# Mutating a nanobody against a STAS domain-containing protein

The target is a STAS domain-containing protein: MSTEVPRAQLEAGVLSVFGAIDAHNVAPVRAEGERLVMAASGNLVVDLGGLSSAHSVILSMLLCWSRLAEKQGVSLSFTEAPDRLVSLAALSNLANWLQSRP

The starting nanobody, numbered sequentially along its chain, is: QVQLVESGGGLVQAGGSLRLSCAASGFTFNVILTGWYRQAPGKQRELVAAIARDGSTYYADFVEGRFTISRGNAKNTVYLQMNSLSVEDTAVYYCATIAYDSRGFVEIYWGQGTQVTVSS

Structure prediction before any mutation:
């Protein structure tokens, strides 16, 4: 059995997130995404389809990226969000920031 | 155009029951979750109950087993059965649906709300 290593990567304006992210491994993924957002020259699509877990620290990470993007004048939009992550966001009253506004 | 229409609100005596309905129209997209939220005057909007695409249900702690969320046979209607109502349940109740749009991005759709008033 194999588990995809948690990571973030940027390719052609798409910031993709992979793996089973939890409180023990979130920090390096969050930091990588922060660097990628800071390096962005335009709006980014954040592809969440590679996530294999749904955890509150993921929502915190995405919020951090969103706040950083706002400071940079960069818009983030989210796609392929796993159903469980969307449900968790709704239960936490955080679902509206996952909403796309191109 | 997507529309959510709430119905079933009204005036009820404490201890009574109401059944709210949320009818969706204009949808050709993948719904992730439908939920009921409420807002009393001077308070923040709060989740009451939600039902996910896979049928999983979620309830706020204050529900205490009194409310039941369910989905109709046509899957375009979601119900909230509210039993043992108290004056503290008085609020405007909103239906919200979270879905992917045609491009695969998350969108939230809100109804206009239905008033529930519980008298002592």
């Amino acid at each position: 059995m194999s588990t995809e290593v948690p990571r973030a990567q940027l390719e052609a304006g798409v910031l993709s997130v992979f793996g089973a992210i939890d409180a023990h491994n979130v920090a390096p993924v969050r930091a990588e995404g922060e660097r990628l957002v800071m390096a962005a020259s335009g709006n980014l699509v954040v592809d969440l389809g590679g996530l294999s877990s749904a955890h509150s620290v993921i929502l915190s990470m995405l919020l951090c990226w969103s706040r950083l993007a706002e400071k940079q004048g960069v818009s983030l939009s989210f796609t392929e969000a796993p159903d469980r992550l969307v449900s968790l966001a709704a239960l936490s009253n955080l679902a509206n920031w996952l909403q796309s506004r191109p | 155009q997507v529309q959510l229409v709430e119905s079933g609100g009204g005036l009820v005596q404490a201890g009574g029951s109401l059944r709210l309905s949320c009818a969706a129209s204009g949808f050709t997209f993948n719904v992730i979750l439908t939920g009921w939220y409420r807002q009393a005057p001077g308070k923040q909007r709060e989740l009451v109950a939600a039902i996910a695409r896979d049928g999983s249900t979620y309830y706020a702690d204050f529900v205490e087993g009194r409310f039941t969320i369910s989905r109709g046979n046509a899957k375009n209607t979601v119900y909230l059965q509210m039993n043992s109502l108290s004056v503290e349940d008085t609020a405007v109740y909103y239906c919200a649906t979270i879905a992917y749009d045609s491009r695969g991005f998350v969108e939230i759709y809100w109804g206009q709300g239905t008033q529930v008033t519980v008298s002592s």

All structures and outcomes described here are computed predictions, not experimental measurements.

## Trial 1

Mutating the binder's phenylalanine 105 to leucine and valine 106 to tyrosine is predicted to make it inferior to the starting design, which remains the template. Originally, these CDR3 residues lie against the target: Phe105 on Val45, Ser77, Phe78, Thr79 and Ser100, and Val106 on Leu98, with a backbone hydrogen bond to Ser100. The variant cannot be placed reliably, so its contacts are unknown.

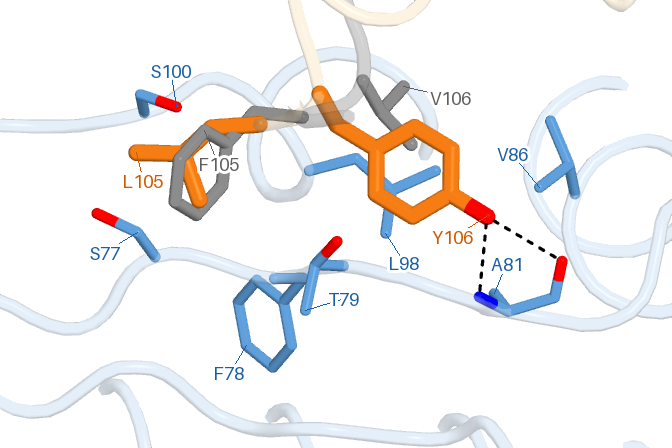
Phenylalanine 105 to leucine and valine 106 to tyrosine (old side chains gray, new orange) beside target Phe78, Leu98 and Ser100 (blue). Here and below, any dashes link polar atoms that lie close in one sampled model; the text counts only contacts that most of the models share.

## Trial 2

The expectation is that glycine 104 to tyrosine with valine 106 to phenylalanine greatly weakens binding. The template's Gly104 hydrogen-bonds through its backbone to target Thr79, whereas the variant has no dependable pose. Two added rings may crowd the loop.

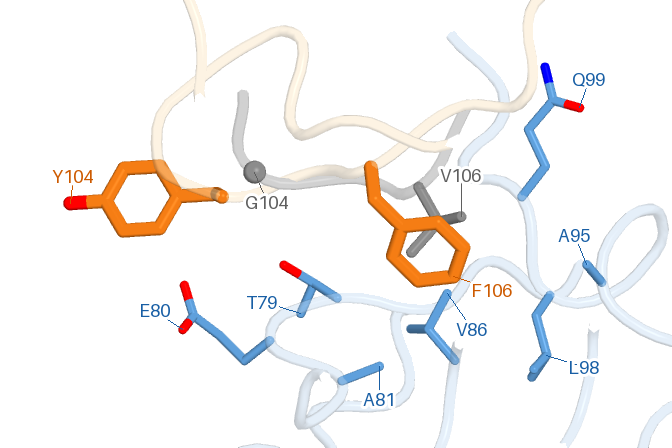
Glycine 104 to tyrosine and valine 106 to phenylalanine beside target Thr79, Glu80 and Leu98.

## Trial 3

For tyrosine 58 to phenylalanine with valine 106 to serine, the predicted effect is strongly unfavorable. Before, Tyr58 touches target Leu91 and Val106 touches target Leu98; afterwards, no convincing complex emerges. Serine may be too small and polar for its leucine neighbor, though neither mutation is tested alone.

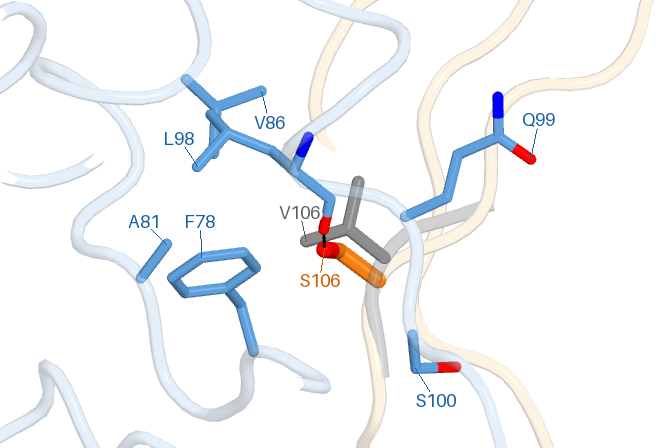
Valine 106 to serine beside target Phe78, Val86 and Leu98.

## Trial 4

Changing isoleucine 32 to leucine and serine 56 to arginine gives a tighter predicted hold, and this variant becomes the template. In CDR1, Leu32 keeps target Val86 but loses Asp83. In CDR2, Arg56 approaches the like-charged target Arg84, where serine had no steady partner. These contacts do not explain the gain.

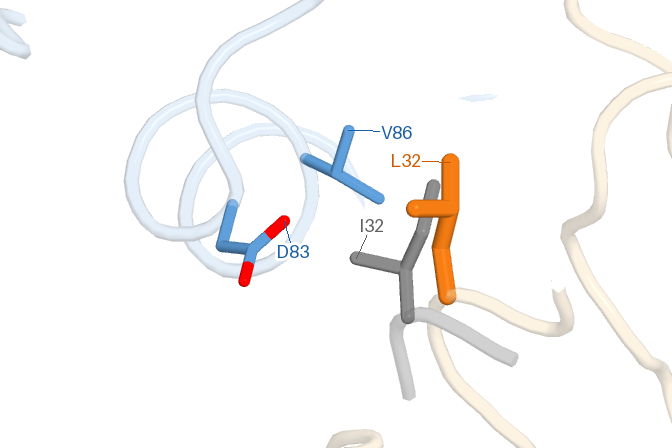
Isoleucine 32 to leucine beside target Asp83 and Val86.

## Trial 5

In predicted binding, alanine 52 to tyrosine with glutamate 107 to serine is far inferior to the template. Tyr52 hydrogen-bonds to target Ser87, which alanine only grazed, but binder Leu33 loses target Ser87 and Ala90, perhaps displaced by the ring. Ser107 keeps the hydrogen bond to target Ser100 without glutamate's packing.

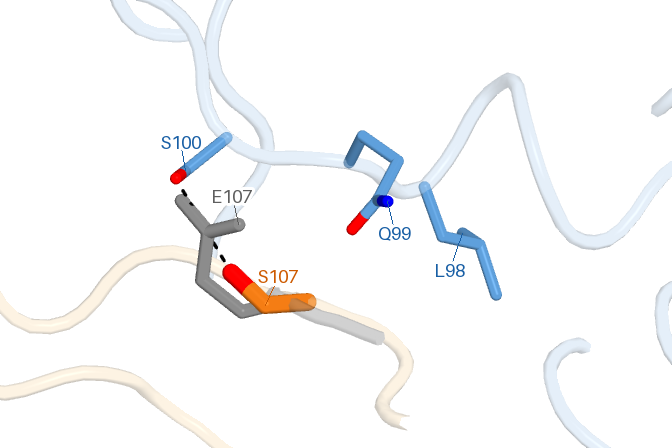
Glutamate 107 to serine beside target Gln99 and Ser100.

## Trial 6

Isoleucine 108 to glutamine is expected to weaken binding. Ile108 rests on the target's helical Ala95, Asn96 and Gln99; glutamine gives up Asn96 and adds a backbone hydrogen bond to Gln99. This single mutation suggests that nonpolar packing is worth more here than the extra bond.

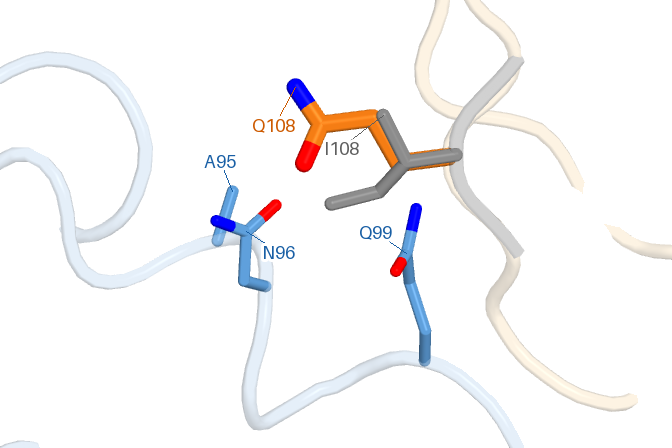
Isoleucine 108 to glutamine beside target Ala95, Asn96 and Gln99.

## Trial 7

For leucine 33 to tyrosine with phenylalanine 105 to tyrosine, the computed effect is unfavorable. Binder residue 33 shifts from target Ser87 and Ala90 to Ala90 and Leu91, while residue 105 keeps target Val45 and Ser77. The cost may lie nearby: binder Leu47 and Tyr58 lose helix contacts, and Val106 loses its backbone bond to target Ser100.

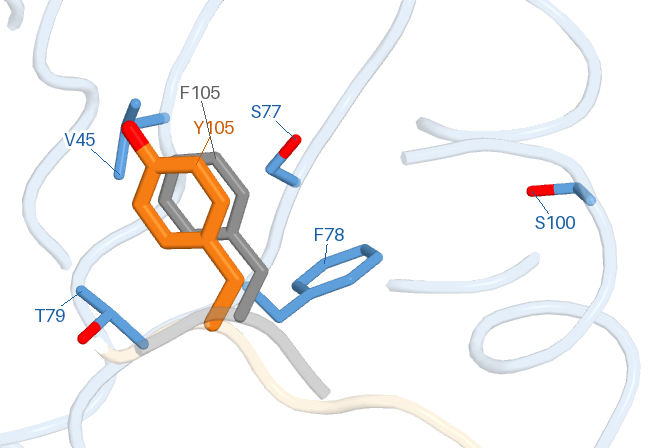
Phenylalanine 105 to tyrosine beside target Val45 and Ser77.

## Trial 8

Changing tyrosine 100 to arginine and valine 106 to leucine tightens the modelled hold, and both mutations enter the template. Arg100 keeps tyrosine's hydrogen bond to the backbone of target Ala81 and adds a salt bridge to Asp83. Leu106 gives up backbone bonds to target Phe78 and Ser100 but reaches Val86 and Gln99 as well as Leu98. Complementary charge and longer hydrophobic reach may both contribute.

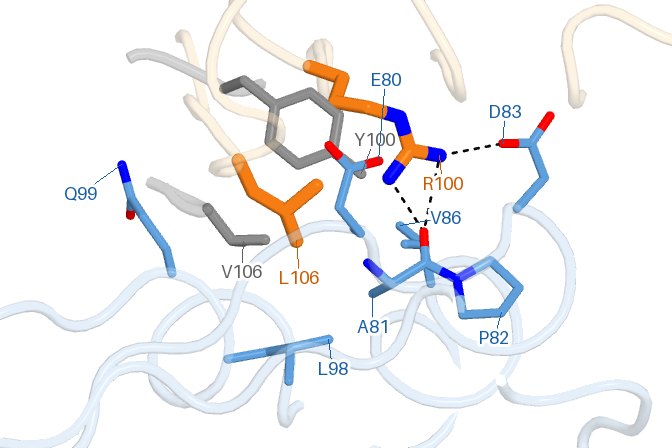
Tyrosine 100 to arginine and valine 106 to leucine beside target Ala81, Asp83, Val86 and Leu98.

## Trial 9

Arginine 100 to valine makes a far poorer predicted binder than the template. Short and nonpolar, valine retains neither the bond to target Ala81 nor the salt bridge to Asp83. Binder Leu33 and Leu106 gain contacts without compensating, which implies that arginine's long polar reach matters greatly.

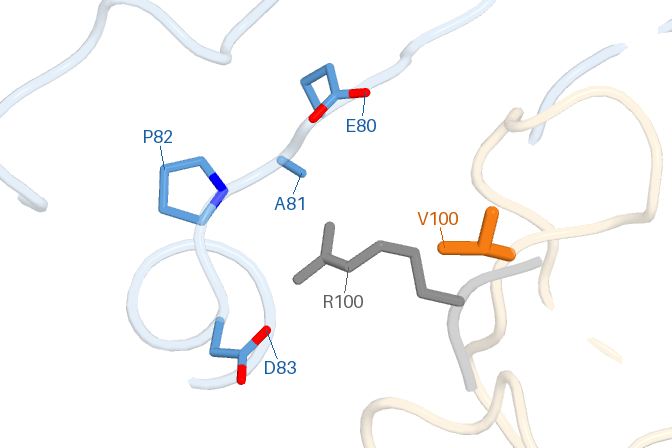
Arginine 100 to valine beside target Ala81 and Asp83.

## Trial 10

Returning leucine 32 to isoleucine is expected to strengthen binding, and the reversion is carried forward. Ile32 touches target Asp83 as well as Val86, so branching nearer the backbone appears to fit this helix better. In hindsight, Arg56 probably supplies the gain in trial 4, although the templates differ.

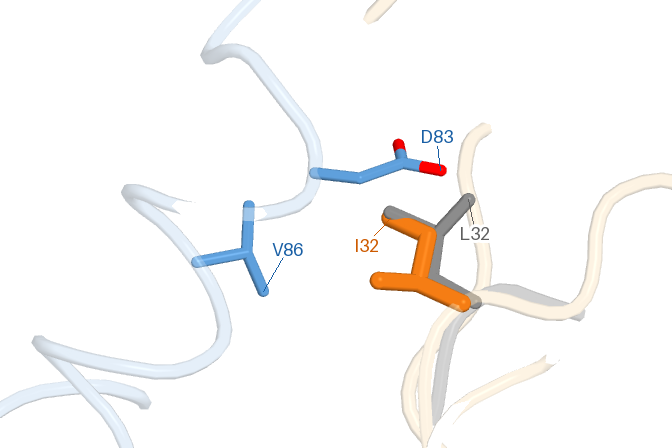
Leucine 32 to isoleucine beside target Asp83 and Val86.

## Trial 11

For arginine 100 to asparagine with isoleucine 108 to threonine, the predicted effect is strongly unfavorable. Asn100 loses target Ala81 and Asp83, suggesting that polarity without length is insufficient. Thr108 hydrogen-bonds to the backbone of target Ala95 but packs against only Gln99, covering less of the helix than isoleucine does.

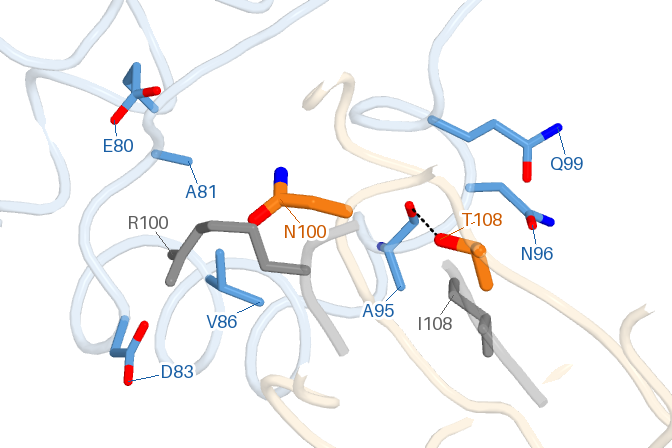
Arginine 100 to asparagine and isoleucine 108 to threonine beside target Ala81, Asp83, Ala95 and Gln99.

## Trial 12

Changing phenylalanine 105 to isoleucine and isoleucine 108 to serine leaves the computed hold much looser. In the template, Phe105 covers target Phe78, Thr79 and Pro102, and Ile108 covers target Ala95, Asn96 and Gln99. The variant finds no reliable placement, plausibly because both hydrophobic side chains shrink at once.

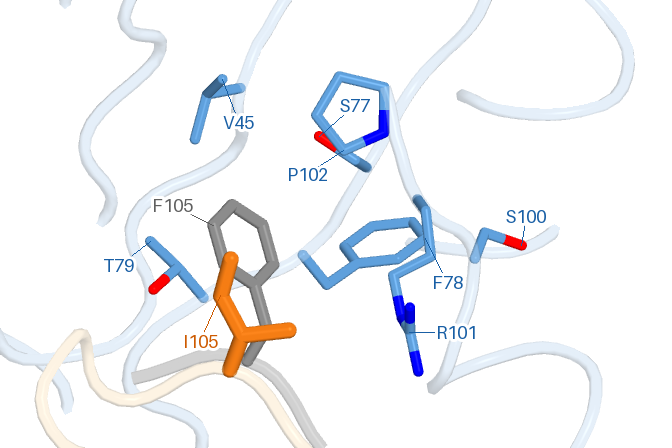
Phenylalanine 105 to isoleucine, laid onto the template's pose, beside target Phe78, Thr79 and Pro102.

## Trial 13

Isoleucine 32 to leucine with arginine 103 to lysine is predicted to be inferior to the template. Leu32 again loses target Asp83, while Lys103 preserves the backbone bond to target Thr79. A new salt bridge between binder Asp101 and target Arg101 does not rescue the pair. Trial 10 points to leucine as a likely cause.

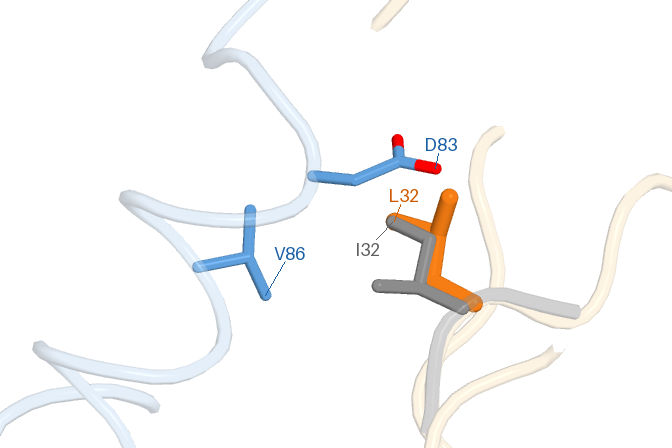
Isoleucine 32 to leucine beside target Asp83 and Val86.

## Trial 14

Glycine 104 to threonine with isoleucine 108 to glutamine is expected to weaken binding sharply. Thr104 loses glycine's backbone bonds to target Thr79 and Glu80, and Gln108 only skims the helix that isoleucine covered. Binder Phe105 also leaves target Phe78 and Thr79. Glutamine alone costs less in trial 6, so threonine may add harm by distorting the loop.

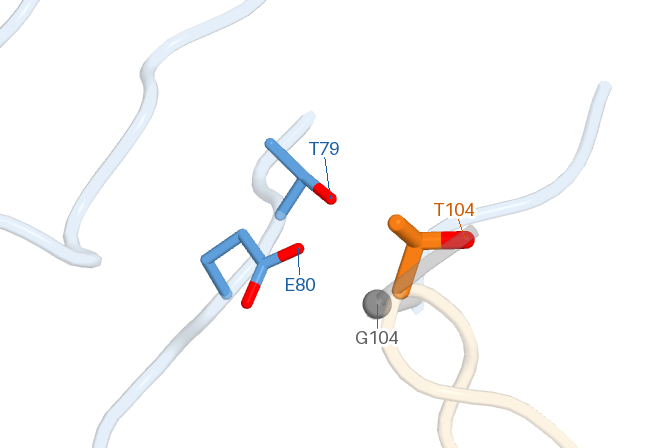
Glycine 104 to threonine beside target Thr79 and Glu80.

## Trial 15

For glycine 104 to lysine with isoleucine 108 to histidine, the modelled effect is strongly unfavorable. Lys104 keeps glycine's backbone bonds and adds packing against target Glu80. However, His108 loses target Asn96, and binder Leu106 loses target Gln99. Poorer helix packing is a plausible cause, although lysine cannot be excluded.

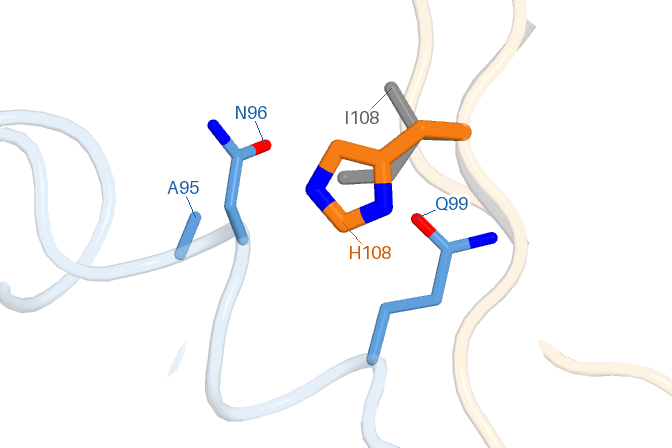
Isoleucine 108 to histidine beside target Ala95, Asn96 and Gln99.

## Trial 16

Changing isoleucine 32 to histidine and arginine 53 to lysine makes the predicted hold much looser, so the template stands. His32 retains target Asp83 and Val86 and adds hydrogen bonds to Ser87 and the Asp83 backbone. Lys53, though still positive, loses arginine's salt bridge to target Asp83. That loss, with reduced packing by binder Leu33 and Leu106, may outweigh the new bonds.

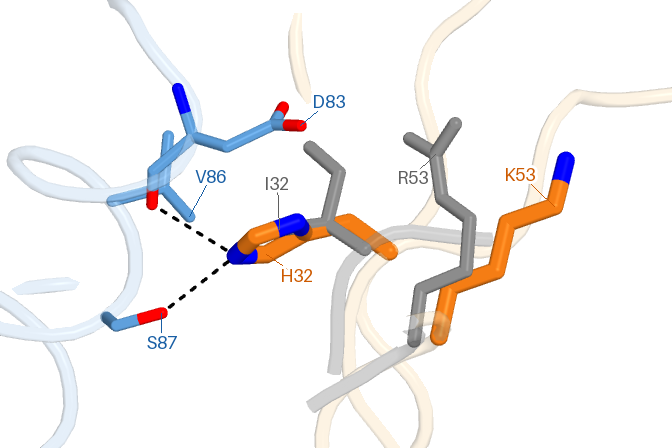
Isoleucine 32 to histidine and arginine 53 to lysine beside target Asp83, Val86 and Ser87.

## The resulting design

The best design, from trial 10, carries serine 56 to arginine, tyrosine 100 to arginine and valine 106 to leucine. Its interface is modelled with confidence, and it is predicted to bind far better than the starting nanobody.

Its sequence is: QVQLVESGGGLVQAGGSLRLSCAASGFTFNVILTGWYRQAPGKQRELVAAIARDGRTYYADFVEGRFTISRGNAKNTVYLQMNSLSVEDTAVYYCATIARDSRGFLEIYWGQGTQVTVSS

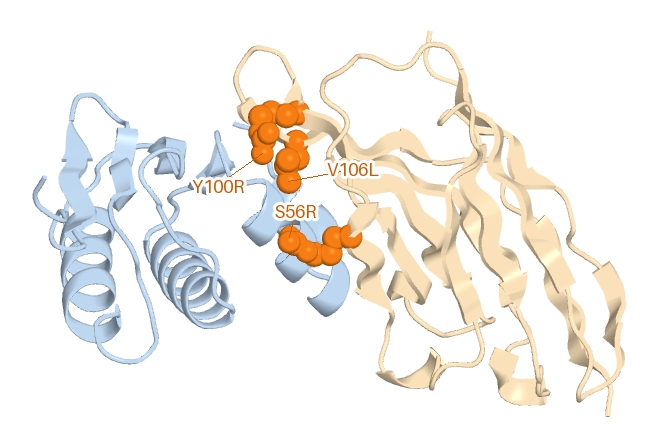
The final complex, with the target pale blue, the binder pale orange and side chains that differ from the start as orange spheres.

## What the target asks of a binder

The predictions favor long, positive side chains around target Asp83, supplied by binder Arg53 and Arg100, with Ile32 packed alongside. Binder Arg56 also appears useful, for unclear reasons. Elsewhere they favor hydrophobic CDR3 residues: Phe105 against target Phe78 and Thr79, Leu106 against target Val86 and Leu98, and Ile108 against target Ala95, Asn96 and Gln99. Binder Gly104 lays its backbone against target Thr79 and Glu80.

Single mutations argue against valine at binder position 100, glutamine at 108 and leucine at 32. Paired mutations caution, less decisively, against replacing Arg53, Gly104 or Phe105, and against aromatic rings at 33, 52 or 106. Throughout, added hydrogen bonds tend not to repay lost packing or a lost salt bridge in predicted binding.